Mutating a nanobody against a tetratricopeptide repeat protein

The target was a tetratricopeptide repeat protein from Methanoregula sp.

Target sequence: MTQIIKNGGIPLEAQYMYHHALYLSMLGRKEEALNDFQRAIVIAPRFCEALNAMGNCLDELERYDEAVRKFDKLIEIDPNHTEARIKRETILKKISFSGKAPADPVKRHRIS

Starting nanobody, numbered sequentially along the chain: EVQLVESGGGLVQAGGSLRLSCVASGIILSKHLIAWYRQPPGNERDWVATIYRDSTLYADSVKGRFTVSRDNAKNTLYLQMNSLEPEDTATYYCWDMKNNIWGQGTLVTVSS

This is the structural model for those sequences.
């Protein structure tokens, strides 16, 4: 196996995608930013800064379940990552408050 | 097909205890964010407690009195309710966030 990512370093291509995604996010182009964050993660699956930024971006878009999954992965890689743990708990509270009673009380559960 | 079925509700005196069950089919509960909500008579549904993986969260009004737990082998979520007060009178629902599916509810009545 080629050790392209030696000593835990992040390949330059992943770093470029990450920084470009940060720039897009600052411009308010959040969905494009997510695409570049994801490309960075494909190249470097343990790129914690990219996972963190992606989780934050998803949180801002109110895509809470996806955000929690990114922070879960980050915490799996770095169990002592304080910021990720705090953000995960905050987002879980947001999700918990998001339950909405059915609008039509006679409507049955879907059968798929 | 995803279904959630609550049971265990009934009439109990203030200070008493009840354990509610939420049996799931069509999903693996341990992989989902599941919440308990309650709807007091004539009021909206209020969040009570959430379980997601190893995290549990509680509304302030029930902290220290209610405990949520999960039995993965039975694919069942429990809500242990202790030190019940008349204000806990409500229909209790479980909610699967991912599929936005609710159970039919189980009525808890706490008399003074």
């Amino acid at each position: 196996m080629t050790q392209i990512i030696k000593n835990g370093g992040i390949p330059l291509e992943a770093q470029y995608m990450y920084h470009h995604a940060l720039y897009l996010s600052m411009l308010g182009r959040k969905e494009e930013a997510l695409n570049d964050f994801q490309r960075a993660i494909v190249i470097a699956p343990r790129f914690c800064e990219a996972l963190n930024a992606m989780g934050n971006c998803l949180d801002e878009l109110e895509r809470y379940d996806e955000a929690v999954r990114k922070f879960d992965k980050l915490i799996e890689i770095d169990p002592n990552h304080t910021e990720a743990r705090i953000k995960r708990e905050t987002i879980l509270k947001k999700i918990s408050f998001s339950g909405k009673a059915p609008a039509d009380p006679v409507k049955r559960h879907r059968i798929s | 097909e995803v279904q959630l079925v609550e049971s265990g509700g009934g009439l109990v005196q203030a200070g008493g205890s009840l354990r509610l069950s939420c049996v799931a089919s069509g999903i693996i509960l341990s992989k989902h964010l599941i919440a308990w909500y309650r709807q007091p008579p004539g009021n909206e549904r209020d969040w009570v407690a959430t379980i997601y993986r190893d995290s549990t969260l509680y509304a302030d009004s029930v902290k220290g009195r209610f405990t949520v737990s999960r039995d993965n082998a039975k694919n069942t979520l429990y809500l242990q309710m202790n030190s019940l007060e008349p204000e806990d009178t409500a229909t209790y629902y479980c909610w699967d966030m991912k599929n936005n599916i609710w159970g039919q509810g189980t009525l808890v009545t706490v008399s003074s």

Every structure and outcome here came from prediction, and nothing was measured.

Round 1. We begin in the nanobody's CDR2, with p.Tyr52Gly. The tyrosine lay against the target's Val68 and Leu92 and hydrogen-bonded to its Asp72. The mutant scored far below the starting design, our reference, and could not be placed reliably on the target. Glycine has no side chain, so it presumably gave up the hydrophobic contact and the hydrogen bond together.

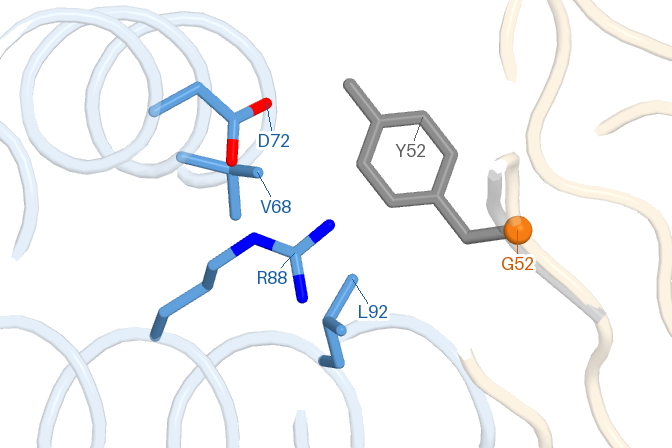
p.Tyr52Gly overlaid on the reference pose near Val68, Asp72, Arg88 and Leu92, with the old side chain gray, the new one orange and target residues blue. Throughout, dashed lines are the polar contacts of just the one model drawn; a bond that most other predictions lack is treated as absent in the text.

Round 2. The mutation p.Tyr52Asp put a short acid in place of that same ring and hydroxyl. It was predicted to bind far more weakly, and no dependable pose emerged. Aspartate would cover the target's Val68 and Leu92 poorly, and its negative charge might repel Asp72.

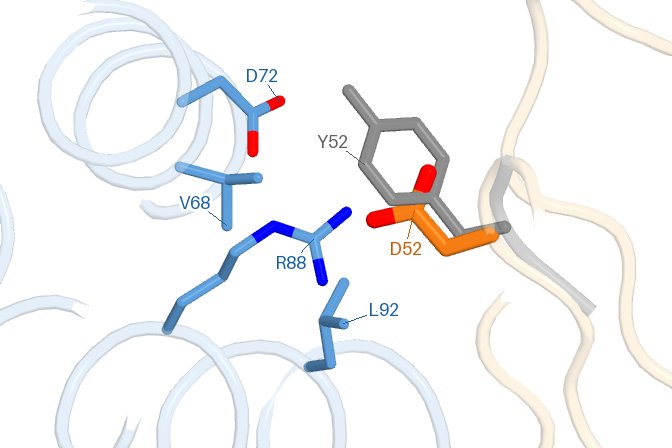
p.Tyr52Asp overlaid on the reference pose, with the target's Val68, Asp72, Arg88 and Leu92.

Round 3. Two mutations came together in p.Leu33Pro + p.Thr50Lys. Leu33, in CDR1, touched the target's Ile95, while Thr50, in CDR2, hydrogen-bonded to its Ser96. The pair badly underperformed in silico, leaving the binding mode uncertain. Proline could distort the backbone, and lysine could be too long for the threonine's place, but we cannot divide the blame.

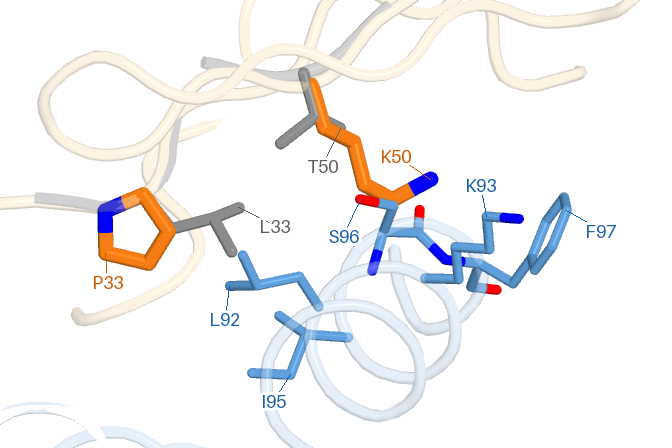
p.Leu33Pro + p.Thr50Lys overlaid on the reference pose, near the target's Leu92, Ile95 and Ser96.

Round 4. With p.Leu57Pro, the change fell on a CDR2 leucine that rested on the target's helical Leu92 and Lys93. This was expected to hurt greatly, and the model found no convincing placement. Proline has less reach than leucine and constrains the backbone, either of which might have undone the contact.

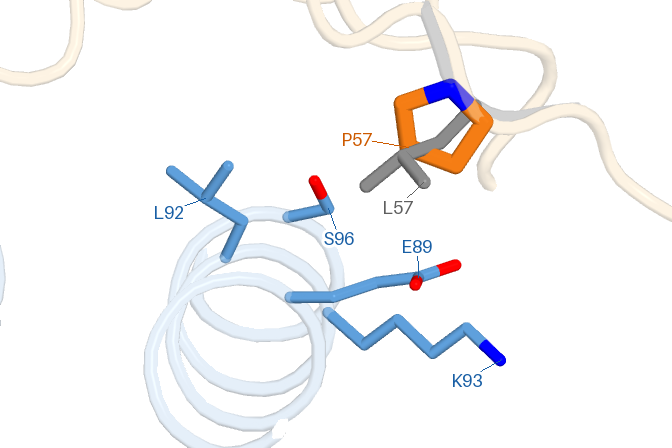
p.Leu57Pro overlaid on the reference pose, beside the target's Glu89, Leu92, Lys93 and Ser96.

Round 5. Also in CDR2, p.Ser55Leu replaced a serine that hydrogen-bonded to the target's Arg88. By the score, the mutant was far inferior, and its pose was unresolved. A leucine side chain cannot accept a hydrogen bond, so it probably offered the charged arginine only nonpolar bulk.

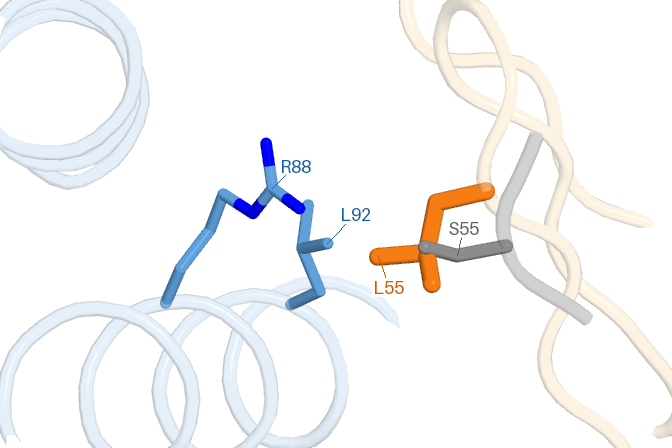
p.Ser55Leu beside the target's Arg88 and Leu92.

Round 6. The mutation p.Ser55Asp exchanged the hydroxyl facing the target's Arg88 for a carboxylate. It scored below the reference, again without a trustworthy pose. You might have expected a salt bridge, but opposite charges also need suitable geometry. The nanobody already had Asp54 next door, and a second acid may have fitted awkwardly.

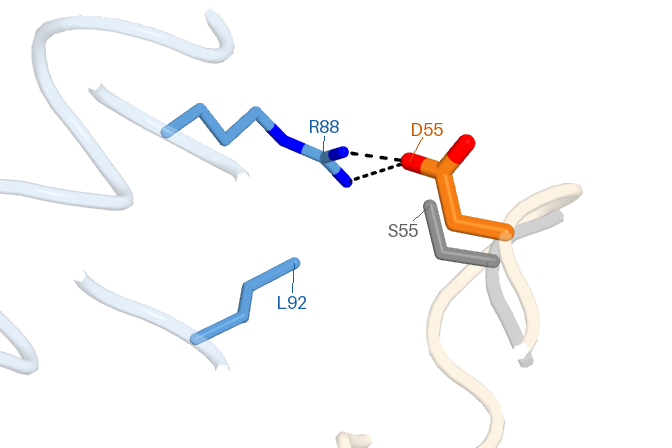
p.Ser55Asp beside the target's Arg88 and Leu92.

Round 7. In p.Tyr52Leu, an aliphatic side chain replaced the tyrosine that met the target's Val68, Leu92 and Asp72. Binding was predicted to be weaker, though the loss was smaller than with glycine or aspartate. The pose was too uncertain to read contacts from. Leucine may have supplied some hydrophobic surface, but it had no hydroxyl for Asp72.

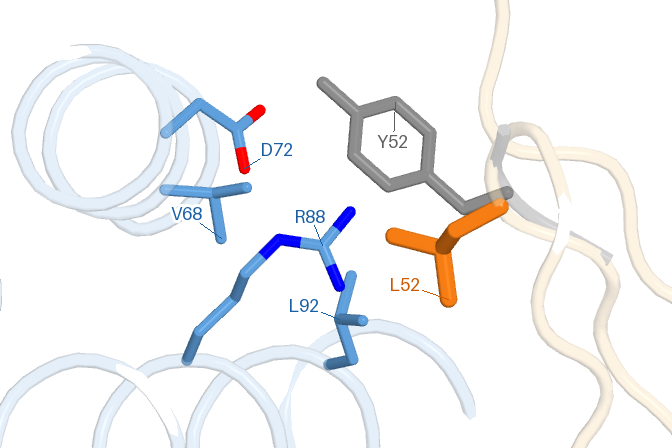
p.Tyr52Leu overlaid on the reference pose, among the target's Val68, Asp72, Arg88 and Leu92.

Round 8. Next, p.Ser55Trp put the largest side chain where serine had bonded to the target's Arg88. The mutant scored far below the reference and had no well-defined pose. Like leucine, tryptophan adds bulk without a good hydrogen-bond acceptor, which could explain the result.

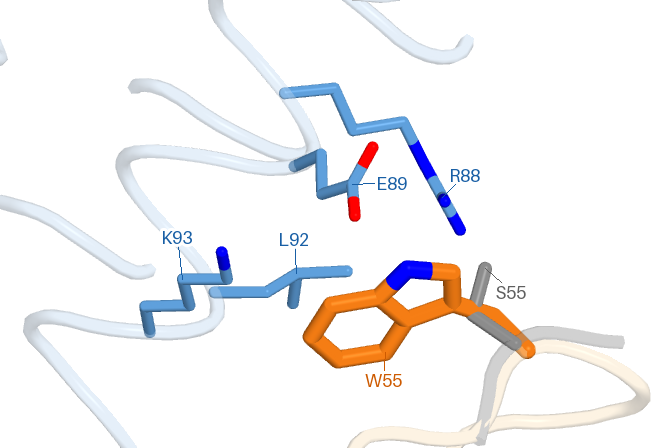
p.Ser55Trp overlaid on the reference pose, near the target's Arg88, Glu89, Leu92 and Lys93.

Round 9. We move to CDR3 for p.Met97Tyr + p.Asn100Glu. Met97 leaned on the target's Ile95, and Asn100 only grazed its Lys100. This design outperformed the starting nanobody in silico and became the reference. The new Tyr97 kept the contact with Ile95, and Glu100 reached the target's Arg110. A broader ring on the isoleucine could have helped, as could an acid near the target's basic tail, but this round did not separate them.

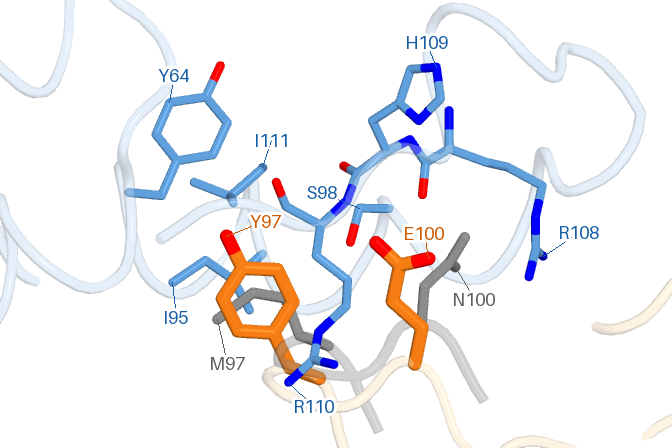
p.Met97Tyr + p.Asn100Glu with target residues including Tyr64, Ile95, Ser98 and Arg110.

Round 10. On that new background, p.Leu57Val shortened the side chain lying on the target's Leu92 and Lys93. The mutation was expected to hurt severely, and the complex could not be modelled with confidence. Valine is hydrophobic too, but it branches closer to the backbone, so leucine's length and shape apparently mattered.

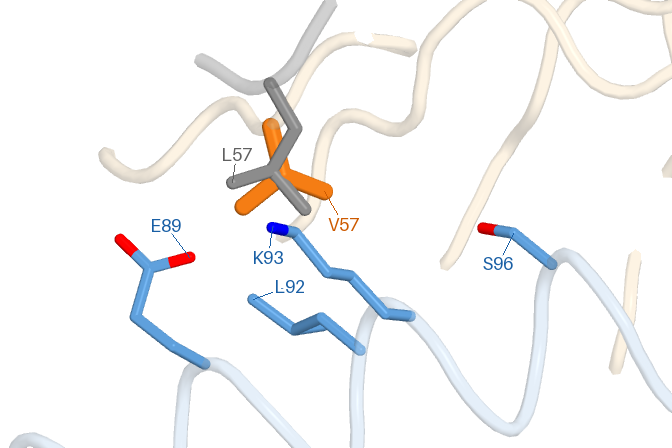
p.Leu57Val near the target's Glu89, Leu92, Lys93 and Ser96.

Round 11. The mutation p.Thr56Leu altered a CDR2 residue with no consistent target contact. It proved superior by the score and was carried forward in the reference. Leu56 made no consistent contact either, but the pose shifted. The nanobody's Leu33 gained contact with the target's Leu92, and Tyr52 with Asp72. Meanwhile, Arg53 sat near the like-charged target Arg88, Tyr37 lost a hydrogen bond to the target's Gly99 backbone, and Trp95 left the target's Ser98. The benefit was probably indirect, and these mixed changes do not fully explain it.

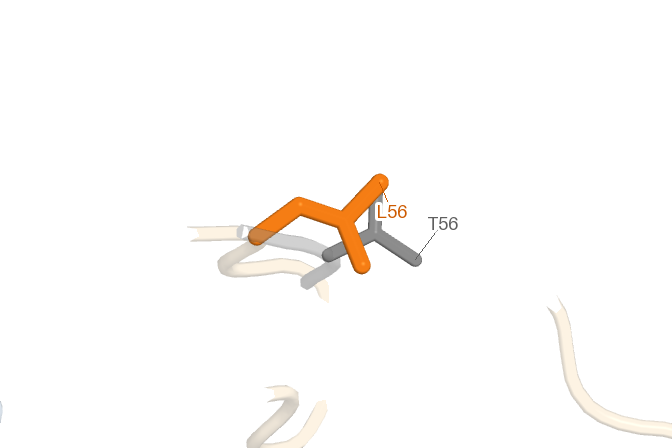
p.Thr56Leu, with no target residue close enough to be drawn.

Round 12. With p.Arg53Pro, CDR2 gave up an arginine that formed a salt bridge with the target's Asp72 but also lay close to its positive Arg88. The mutant was predicted to bind much more weakly. Pro53 made a backbone hydrogen bond to Arg88, but the salt bridge was gone. Tyr52 also lost its hold on Asp72, and Leu33 its contact with Leu92. Relieving the repulsion seemingly could not repay those losses, to which proline's rigidity may have contributed.

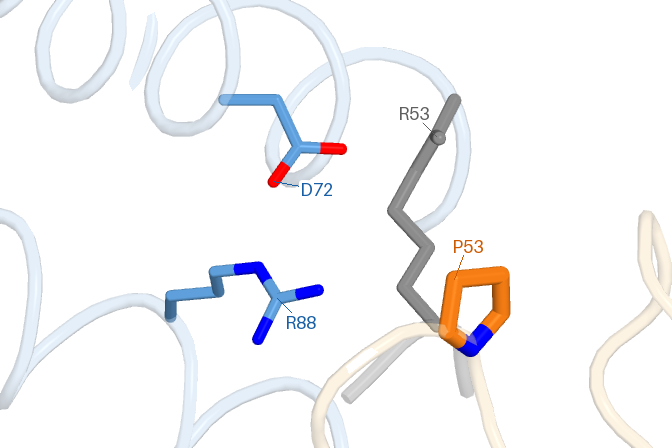
p.Arg53Pro with the target's Asp72 and Arg88.

Round 13. The mutation p.Tyr97Phe removed just the hydroxyl from the CDR3 ring, which in this reference touched the target's Asp65 and Ile95. It underperformed in silico. The phenylalanine touched the same two residues, although the pose moved. The hydroxyl may suit the polar surroundings of Asp65, but no lost hydrogen bond was seen that would account for the drop.

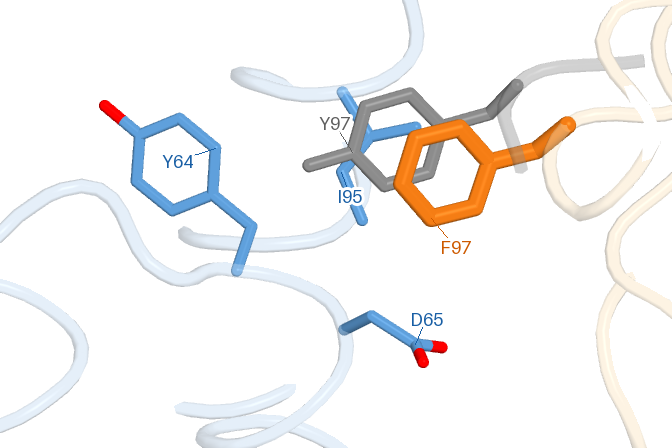
p.Tyr97Phe with the target's Tyr64, Asp65 and Ile95.

Round 14. Back in CDR1, p.Leu33Trp enlarged a residue nestled against the target's Leu92 and Ile95. The result was far inferior by the score. Trp33 kept both partners, but the pose shifted and the nanobody's Trp95 came away from the target's Ile95 and Gly99. New contacts, from Glu100 to the target's Lys107 and from framework Trp102 to its Ala101, did not compensate. The large ring probably displaced neighboring packing.

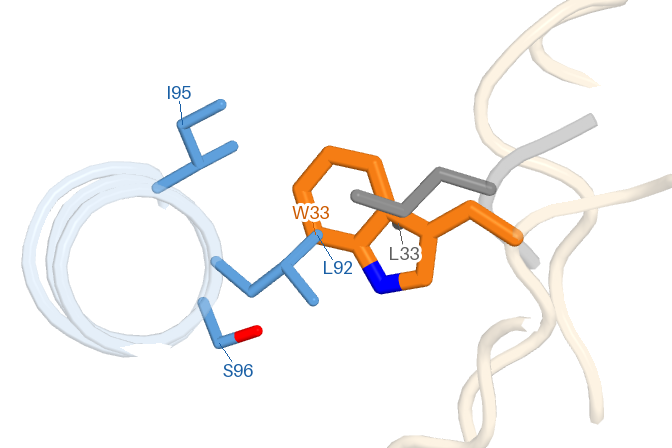
p.Leu33Trp against the target's Leu92, Ile95 and Ser96.

Round 15. In p.Ser55Tyr, the hydroxyl that bonded to the target's Arg88 gave way to one carried on a ring. This scored below the reference. Tyr55 both hydrogen-bonded to Arg88 and lay against it. In the shifted pose, Tyr37 and Trp95 regained the target's Gly99 and Ser98, but Leu33 lost Leu92, and Tyr52 lost packing against Asp72 and Arg88. Tyrosine and aspartate, both able to accept hydrogen bonds, cost less than leucine or tryptophan, yet the small, neutral serine seemed to fit best.

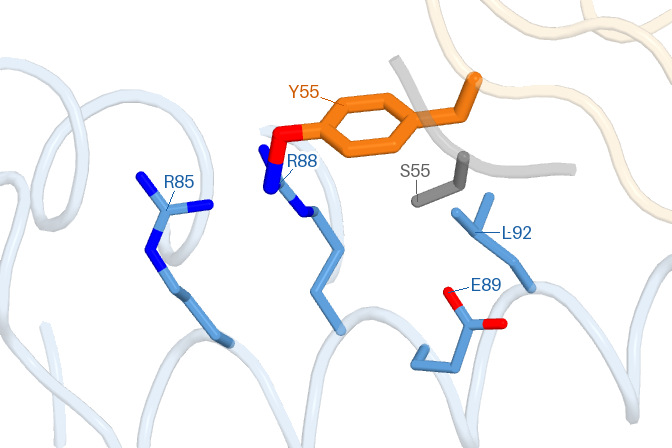
p.Ser55Tyr with the target's Arg85, Arg88, Glu89 and Leu92.

Round 16. The mutation p.Leu57Glu introduced an acid where leucine now touched the target's Glu89, Leu92 and Lys93. Much weaker binding was predicted, with no reliable pose. Glutamate might in principle pair with Lys93, but it would also bring charge against the nonpolar Leu92 and close to the like-charged Glu89.

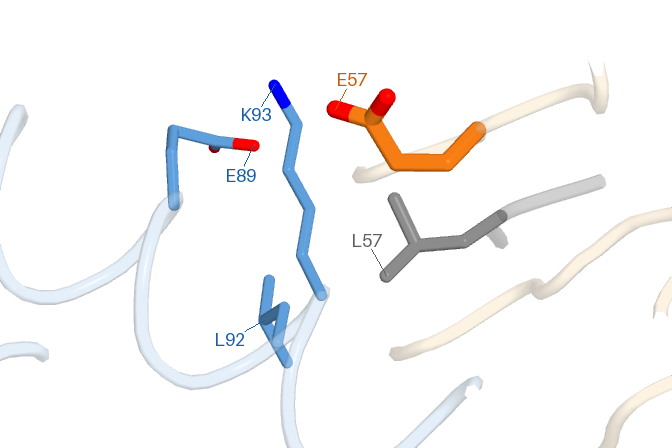
p.Leu57Glu near the target's Glu89, Leu92 and Lys93.

Round 17. With p.Leu57Asn, a neutral amide replaced the same leucine over the target's Glu89, Leu92 and Lys93. It underperformed by a wide margin in silico. Asn57 hydrogen-bonded to Glu89 and still touched Lys93, but no longer met Leu92. Ser55 also gained a bond to Glu89, and Tyr37 one to the target's Gly99 backbone. Extra hydrogen bonds apparently could not replace a well-fitted hydrophobic contact.

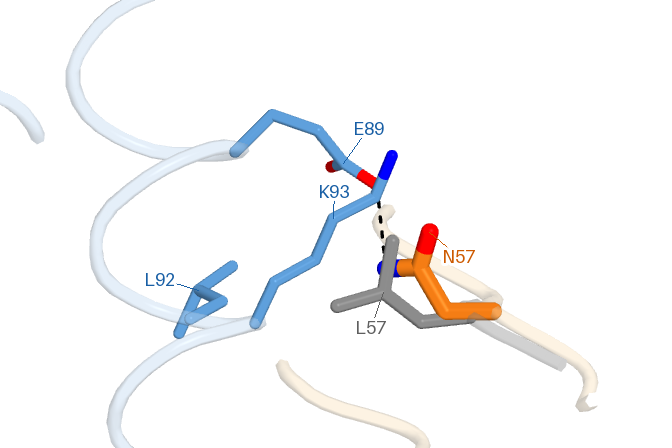
p.Leu57Asn near the target's Glu89, Leu92 and Lys93.

Round 18. Two positive charges entered CDR2 in p.Tyr52Arg + p.Leu57Lys. Tyr52 contacted the target's Val68, Asp72, Arg88 and Leu92, and Leu57 its Glu89, Leu92 and Lys93. The pair was expected to hurt greatly, and the binding mode became uncertain. Each new charge had an acid nearby, but also a basic residue, and Leu92 would have lost two hydrophobic partners. Neither mutation was tested alone.

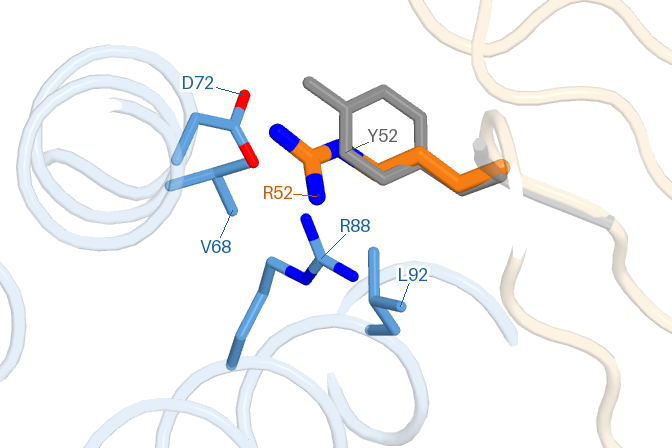
p.Tyr52Arg overlaid on the reference pose, among the target's Val68, Asp72, Arg88 and Leu92.

Round 19. The mutation p.Glu100Asn restored the original CDR3 residue, replacing a glutamate that by now had no stable target contact. This design was predicted to bind more tightly and became the reference. Asn100 rested on the target's Ala101. The nanobody's Tyr97 gained a hydrogen bond to the target's Asp65 backbone, along with contacts to its Lys100 and Ala101. The neutral residue may have let CDR3 settle closer. This suggests that tyrosine drove the gain in round 9, although the background now included Leu56.

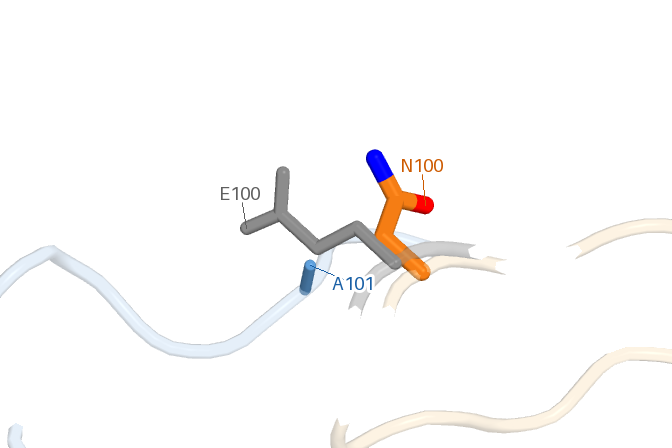
p.Glu100Asn beside the target's Ala101.

That left the round 19 design as the best overall. It differed from the start by p.Thr56Leu + p.Met97Tyr, scored far above it, and had a confidently predicted interface.

Final nanobody: EVQLVESGGGLVQAGGSLRLSCVASGIILSKHLIAWYRQPPGNERDWVATIYRDSLLYADSVKGRFTVSRDNAKNTLYLQMNSLEPEDTATYYCWDYKNNIWGQGTLVTVSS

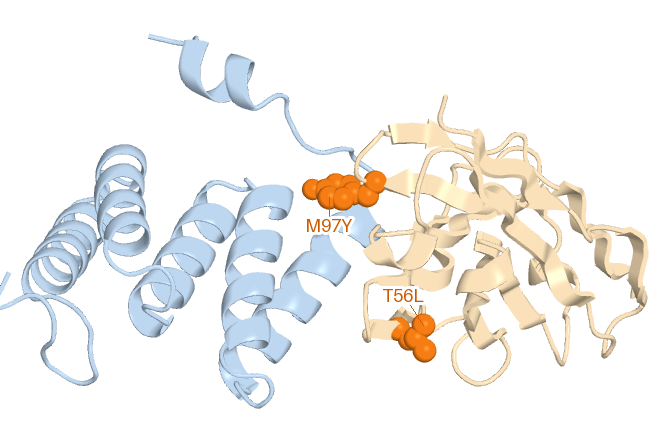
The final complex, with the target pale blue, the nanobody pale orange and the side chains that differ from the start as orange spheres.

So what did this target want? The predictions favored close hydrophobic cover of its helical Leu92 and Ile95, supplied by the nanobody's Leu33, Tyr52, Leu57, Trp95 and Tyr97. At nanobody positions 52 and 97, they favored tyrosine, whose ring can pack while its hydroxyl meets a polar partner. In the final model, these residues hydrogen-bonded to the target's Asp72 and the backbone of its Asp65, respectively.

Around that patch, the models favored Arg53 paired with the target's Asp72, a small serine at position 55, a neutral asparagine at 100, and leucine at 56 despite its lack of direct contact. The nanobody's Asp54 formed salt bridges with the target's Arg85 and Arg88, while Thr50 and the framework residues Tyr37 and Trp47 gathered around the target's Ser96. None of those four was tested alone.

The predictions argued against prolines at the CDR contacts, extra bulk at positions 33 and 55, loss of the aromatic ring at 52, and shorter or polar replacements for Leu57. They also gave no support to adding a charge merely because an opposite one lay nearby.